Side-chain replacements in a nanobody against the Ddi1 ubiquitin-like domain

The chemical problem at this site is to cover exposed hydrophobic side chains, spread over a helix, strands and loops, while accommodating the charged and polar groups among them. The target is the ubiquitin-like domain of DNA damage-inducible protein 1 (Ddi1) from Kluyveromyces lactis, and the binder is a 121-residue nanobody. All structures, and all verdicts on whether binding rises, falls or holds, come from computation rather than measurement.

Target sequence: MNITVTYEHSDDVLGPFELSEDMSLIDLFALIDFKEESQIIFHNMKQLDTKNTNITLKEAGLQNHDMLLIKPKNPAS

Starting nanobody: QVQLQESGGGLVQAGGSLRLSCAASGRIDSRYTMGWFRQAPGTEREFVAAIILSSGSTYYADSVKGRFTISIDKAKNTVYLQMNSLKPEDTAVYYCAAWGRTSSGSNTLYWGQGTQVTVSS

Numbering is sequential along each chain, with no antibody scheme applied. In the starting model, framework residues Phe37 and Phe47 lie against target Phe17, and Phe47 makes a backbone hydrogen bond with target Pro16. Ile52 and Tyr59 of CDR2 meet the target helix, while Trp99, Arg101, Asn107 and Leu109 supply the CDR3 contacts. Each round makes replacements in the parent, the best design up to that point, and is judged against it.

Round 1 changes alanine 50 to methionine and tyrosine 59 to phenylalanine in CDR2, and glycine 100 to alanine in CDR3. The combination is predicted to be very harmful. In the parent, Ala50 only grazes target Leu31, Gly100 only grazes target Asp33, and Tyr59 rests on target Met23, Asp27 and Leu31. The variant has no reliable docked structure. Methionine may be too long for its space, but the three effects cannot be separated.

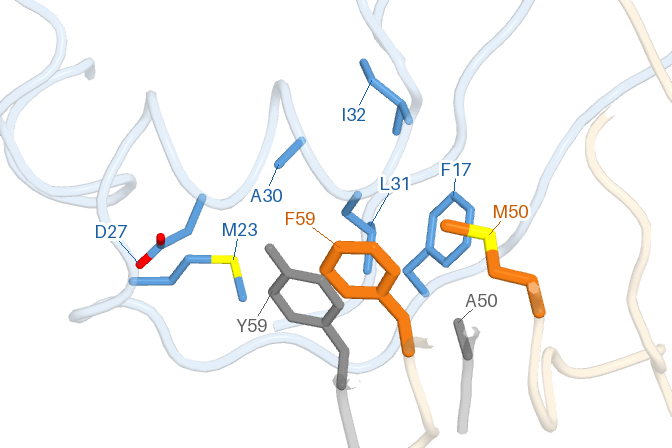
Tyrosine 59 to phenylalanine and alanine 50 to methionine near target Asp27, Ala30 and Leu31, with old side chains gray, new ones orange and target residues blue. Here and below, any dashes link polar atoms that lie close in one sampled model; the description keeps to bonds found in a majority of the models.

Round 2 pairs tyrosine 59 to phenylalanine with serine 106 to isoleucine in CDR3. This design is a better predicted binder and becomes the parent. Phe59 stays on target Asp27 and Leu31 but leaves Met23, and position 106 makes no lasting contact in either form. Elsewhere, binder Glu44 settles against target Pro16, while Arg101 loses its backbone hydrogen bond to target Asp33. The tyrosine hydroxyl seems dispensable, though either replacement could account for the gain. Suspicion in round 1 therefore shifts toward Met50 or Ala100.

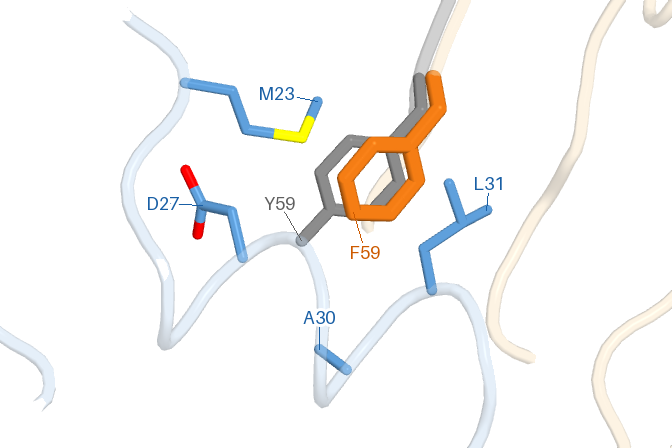
Tyrosine 59 to phenylalanine beside target Met23, Asp27, Ala30 and Leu31.

Round 3 makes two CDR3 replacements, asparagine 107 to arginine and leucine 109 to aspartate. A much weaker binder is expected. Asn107 normally touches target Tyr7 and hydrogen-bonds to Gln39, and Leu109 lies on target Asp12 and Leu14. The variant cannot be placed with confidence. An aspartate at 109 would trade nonpolar contact for a negative charge beside target Asp12, a plausible cost, although the long arginine may also interfere.

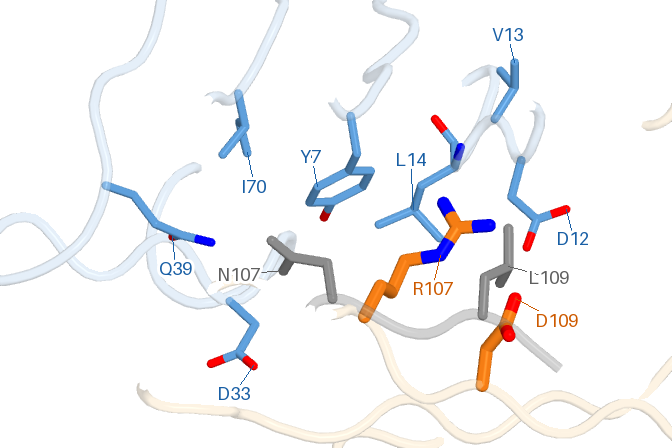
Asparagine 107 to arginine and leucine 109 to aspartate, with target Tyr7, Asp12, Leu14 and Gln39.

In round 4, arginine 31 to isoleucine in CDR1 accompanies phenylalanine 59 to tyrosine, glycine 100 to aspartate and leucine 109 to lysine. The result is far inferior by the score, and its binding geometry is uncertain. Binder Arg31 and Gly100 both sit at the fringe of target Asp33, so removing a positive charge and adding a negative one could create repulsion. Lys109 also puts a charge where leucine covered target Leu14. Tyr59 docked in the starting design and is a less likely cause of the lost pose.

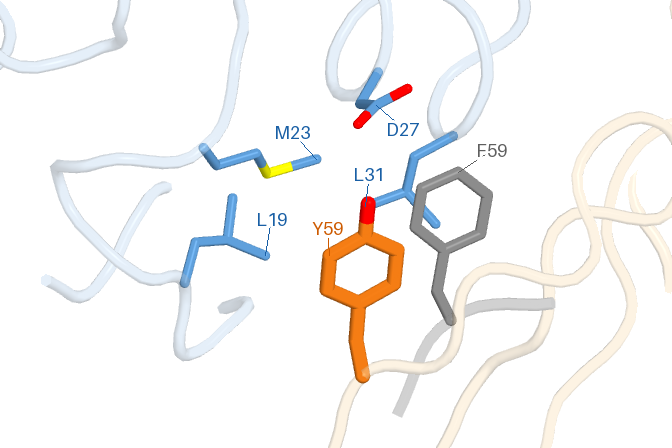
Phenylalanine 59 to tyrosine, with target Leu19, Met23, Asp27 and Leu31.

Round 5 tries phenylalanine 59 to valine, asparagine 107 to glutamate and leucine 109 to lysine. Together they are predicted to be strongly harmful, and no dependable complex emerges. Valine may be too short to match the ring's reach to target Asp27 and Leu31, and Glu107 brings charge to a neutral contact with target Tyr7 and Gln39. Lys109 could in principle pair with target Asp12, but that possibility does not rescue this combination.

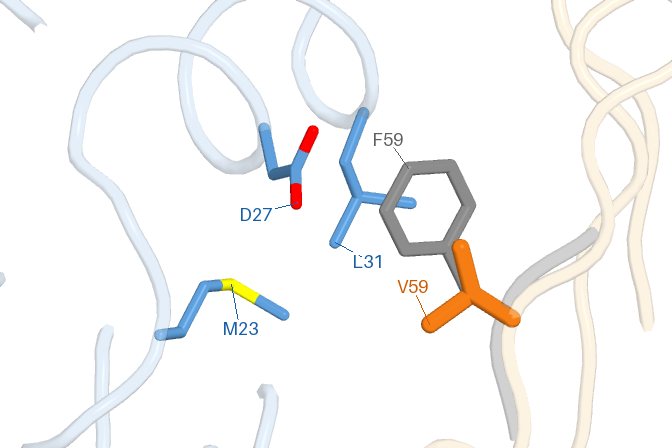
Phenylalanine 59 to valine, laid onto the parent's pose, near target Met23, Asp27 and Leu31.

Round 6 combines phenylalanine 59 to isoleucine, tryptophan 99 to glutamate and glycine 100 to arginine. This is a far poorer predicted binder, again without a trustworthy pose. The parent's Trp99 covers target Leu14 and Phe17 and hydrogen-bonds to the backbone of Leu31. Glutamate would place a charge against that greasy surface and cannot donate the same bond. It is a likely liability, though the other replacements may contribute.

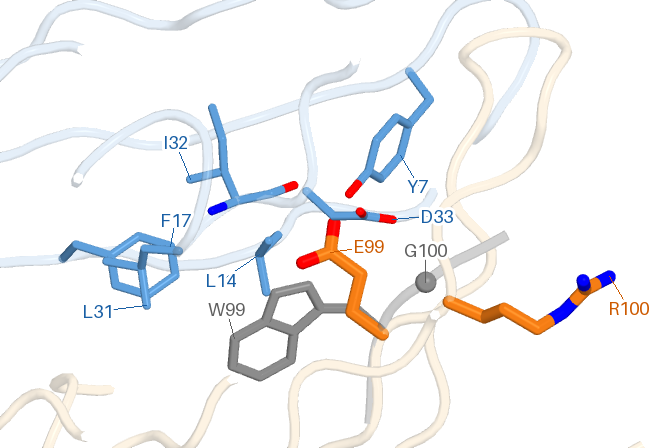
Tryptophan 99 to glutamate and glycine 100 to arginine, laid onto the parent's pose, near target Leu14, Phe17, Leu31 and Asp33.

Round 7 changes tryptophan 99 to leucine and leucine 109 to alanine. Binding is expected to be much weaker. Both original side chains lie on target Leu14, and the variant finds no convincing position on the target. The replacements remain nonpolar, so shrinking both at once may simply leave too little surface to cover that leucine.

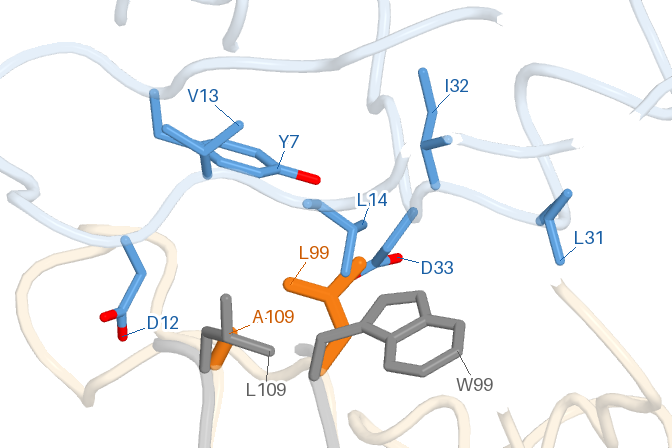
Tryptophan 99 to leucine and leucine 109 to alanine around target Tyr7, Leu14 and Leu31.

Round 8 brings isoleucine 52 to leucine in CDR2 together with leucine 109 to tryptophan. By the score, the variant is greatly inferior. Ile52 had rested on target Ala30 and Leu109 on target Asp12 and Leu14, and the new arrangement is unresolved. Hydrophobicity alone is evidently insufficient, perhaps because the indole is too bulky or the altered branching at 52 fits the helix poorly.

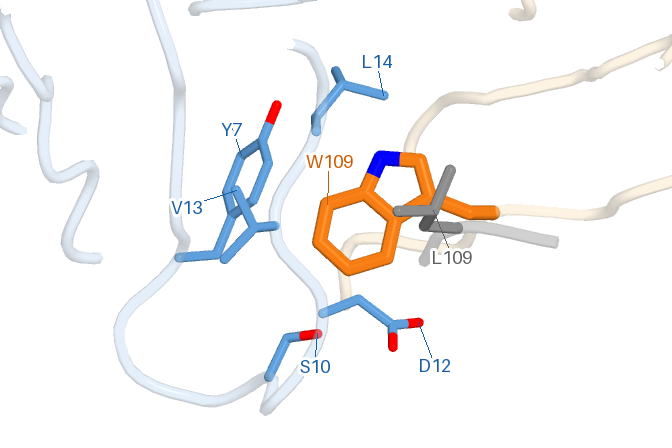
Leucine 109 to tryptophan beside target Tyr7, Asp12, Val13 and Leu14.

Round 9 alters CDR3 with glycine 100 to tryptophan, arginine 101 to glutamine, asparagine 107 to aspartate and leucine 109 to phenylalanine. The set is predicted to be very harmful. Arg101 had touched target Lys35 and bonded to Ser38, whereas Gln101 touches target Tyr7 and hydrogen-bonds to Gln39 and the backbone of Ile32 and Asp33. Asp107 keeps target Tyr7 but loses the Gln39 bond, Phe109 keeps target Leu14 but loses Asp12, and Trp100 stays peripheral. The new bonds may fail to repay the cost of a more negative loop near the target's aspartates.

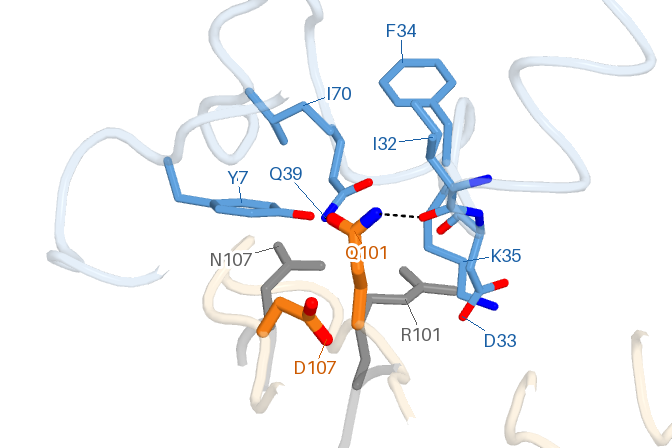
Arginine 101 to glutamine and asparagine 107 to aspartate, with target Tyr7, Ile32, Asp33, Lys35 and Gln39.

Round 10 changes arginine 31 to threonine and phenylalanine 59 to leucine, giving a much poorer predicted binder. Thr31, like the arginine, hardly meets target Asp33. Leu59 holds target Leu31 and reaches Met23 but loses Asp27, and binder Glu44 leaves target Pro16. These modest shifts do not fully explain so large a drop. The loss of the flat ring or of the positive charge could each matter.

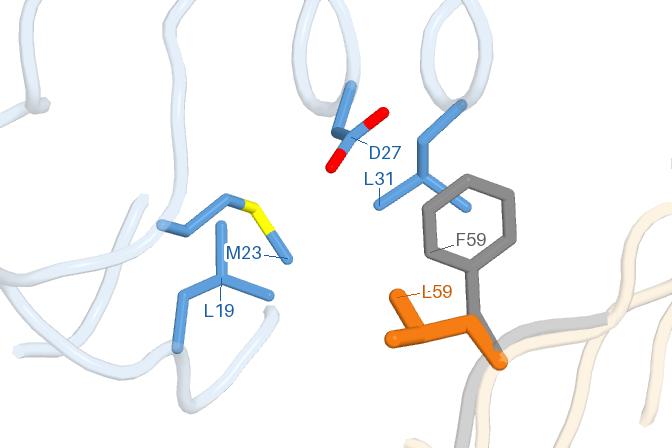
Phenylalanine 59 to leucine among target Leu19, Met23, Asp27 and Leu31.

Round 11 introduces threonine 33 to tryptophan in CDR1, phenylalanine 59 to leucine and arginine 101 to glutamine. The design is expected to bind far more weakly. Trp33 turns a glancing contact with target Ala30 and Leu31 into packing and hydrogen bonding to their backbone, and Gln101 bonds to target Asp33 and Gln39 in place of Ser38. However, Leu59 retains only target Leu31, Ile52 loses target Ala30, Glu44 loses target Pro16, and binder Asp62 approaches the like charge of target Glu18. The local gains seem to come at the expense of the wider fit.

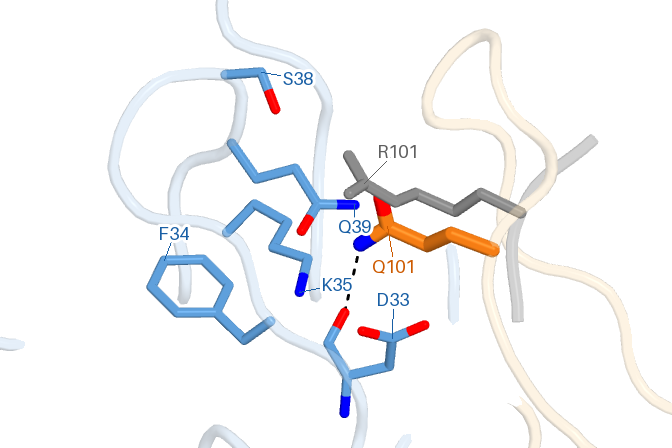
Arginine 101 to glutamine, with target Asp33, Lys35, Ser38 and Gln39.

Round 12 changes tryptophan 99 to leucine, glycine 100 to tyrosine and serine 104 to threonine. The combination is predicted to be helpful and is carried forward. Leu99 gives up target Leu14, Phe17 and the Leu31 backbone bond, lying instead on target Tyr7 and Asp33. Tyr100 only skims target Asp33, and Thr104 comes within grazing distance of target Ser38 and Pro72. Although Arg101 loses its bond to target Ser38, binder Phe37, Phe47 and Phe59 gain target Leu14, Leu31 and Ala30, respectively. This repacking may compensate for the missing indole. Unlike in round 7, Leu109 also remains in place.

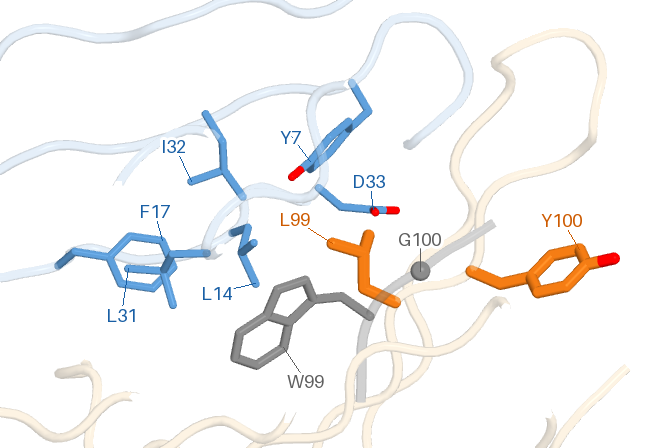
Tryptophan 99 to leucine and glycine 100 to tyrosine near target Tyr7, Leu14, Phe17 and Asp33.

Round 13 applies leucine 99 to tryptophan, threonine 104 to serine and asparagine 107 to glycine. The variant is markedly inferior to the new parent by the score. Trp99 packs against target Leu14 and Ile32 and restores the Leu31 backbone bond, while position 104 remains marginal. Gly107 forfeits the asparagine's hydrogen bonds to target Asp33 and Gln39 and most of its contact with Tyr7. That loss may matter here, or tryptophan may sit poorly next to Tyr100.

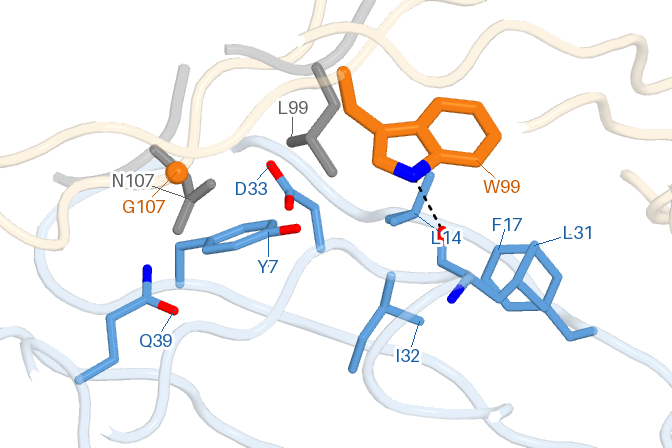
Leucine 99 to tryptophan and asparagine 107 to glycine, with target Tyr7, Leu14, Ile32 and Gln39.

Round 14 makes only leucine 99 to tryptophan and asparagine 107 to glycine. Much weaker binding is again expected, so the serine at 104 is not needed to explain the previous drop. Trp99 reaches target Leu14 and the Leu31 backbone, but Gly107 merely brushes target Asp12. Binder Phe37 and Phe59 also lose their recently gained contacts with target Leu14 and Ala30.

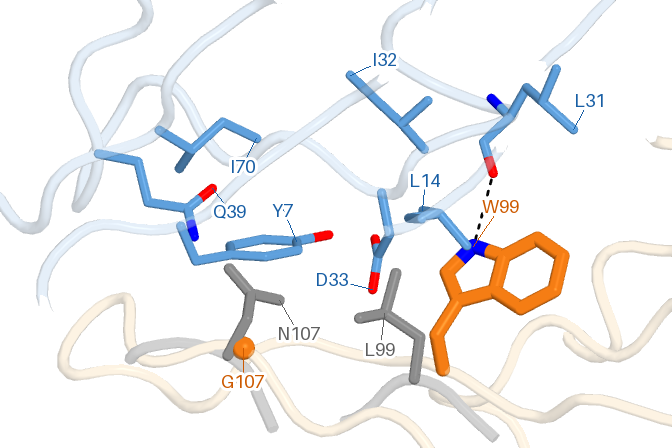
Leucine 99 to tryptophan and asparagine 107 to glycine near target Leu14, Leu31, Asp33 and Gln39.

Round 15 combines leucine 99 to tryptophan, tyrosine 100 to glycine, asparagine 107 to glycine and threonine 108 to leucine. This is a better predicted binder and takes over as parent. Trp99 now spans target Leu14, Phe17 and Ile32 while bonding to the Leu31 backbone, and Leu109 extends onto target Tyr7 and Val13, though Phe59 leaves target Met23. Gly100, Gly107 and Leu108 make only faint contacts. The sole differences from round 14 are at 100 and 108, so one or both reverse the outcome, probably by letting the loop seat its hydrophobic side chains more fully.

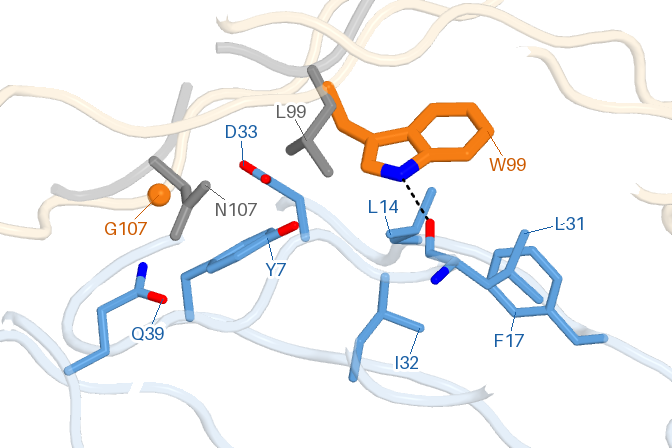
Leucine 99 to tryptophan and asparagine 107 to glycine, with target Tyr7, Leu14, Phe17 and Ile32.

Round 16 changes arginine 31 to lysine and alanine 50 to asparagine. The pair is predicted to be severely harmful, and no credible pose results. Lysine preserves the charge at the edge of target Asp33, whereas asparagine puts a larger, polar group beside target Leu31. Together with round 1, this suggests limited room at 50, although neither round isolates that position.

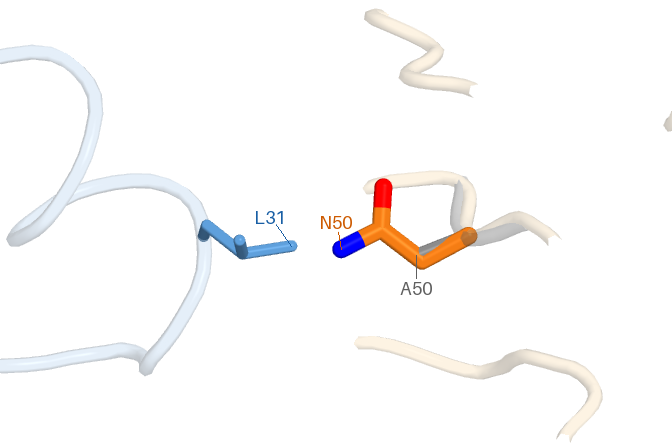
Alanine 50 to asparagine, laid onto the parent's pose, beside target Leu31.

The best design overall comes from round 15. It is a far better predicted binder than the starting nanobody and has a confidently modelled interface. It carries tyrosine 59 to phenylalanine, serine 104 to threonine, serine 106 to isoleucine, asparagine 107 to glycine and threonine 108 to leucine.

Final sequence: QVQLQESGGGLVQAGGSLRLSCAASGRIDSRYTMGWFRQAPGTEREFVAAIILSSGSTFYADSVKGRFTISIDKAKNTVYLQMNSLKPEDTAVYYCAAWGRTSTGIGLLYWGQGTQVTVSS

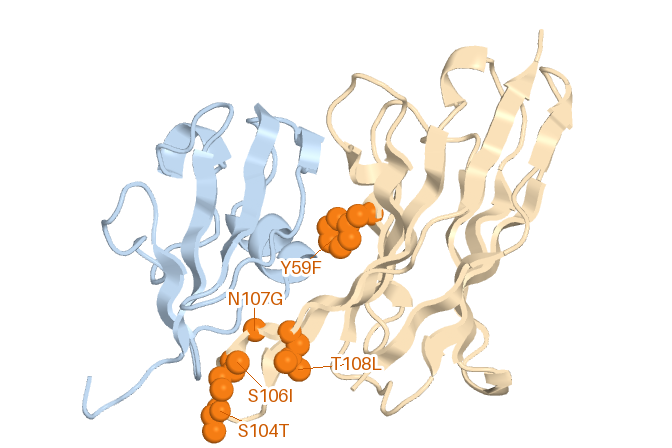
The whole final complex, with the target pale blue, the binder pale orange and side chains that differ from the start as orange spheres.

For this target, the predictions favor broad nonpolar coverage of Leu14, Phe17 and Leu31. The binder's Phe37 and Phe47 provide the framework's share, supported by hydrogen bonds from Arg45 and Phe47 to the target backbone between Val13 and Pro16. The target helix is best served by an aromatic ring at 59, with isoleucine at 52. Position 99 suits a hydrophobic residue matched to its loop: tryptophan alongside Gly100 in the best design, or leucine alongside Tyr100. Leucine is favored at 109, where it covers target Tyr7 and Asp12 through Leu14. At the polar edge, Arg101 forms a salt bridge with target Asp33 despite the nearby Lys35, and the backbone of binder Gly105 bonds to target Gln39.

The predictions argue against charge at 99, 107 or 109, aliphatic side chains at 59, enlarging Ala50, and replacing Arg31, Arg101 or Leu109. Each caution rests on combined replacements and is provisional for any single residue. Extra hydrogen bonds do not guarantee a better computed result, and residues that scarcely touch the target can decide how well their neighbors fit.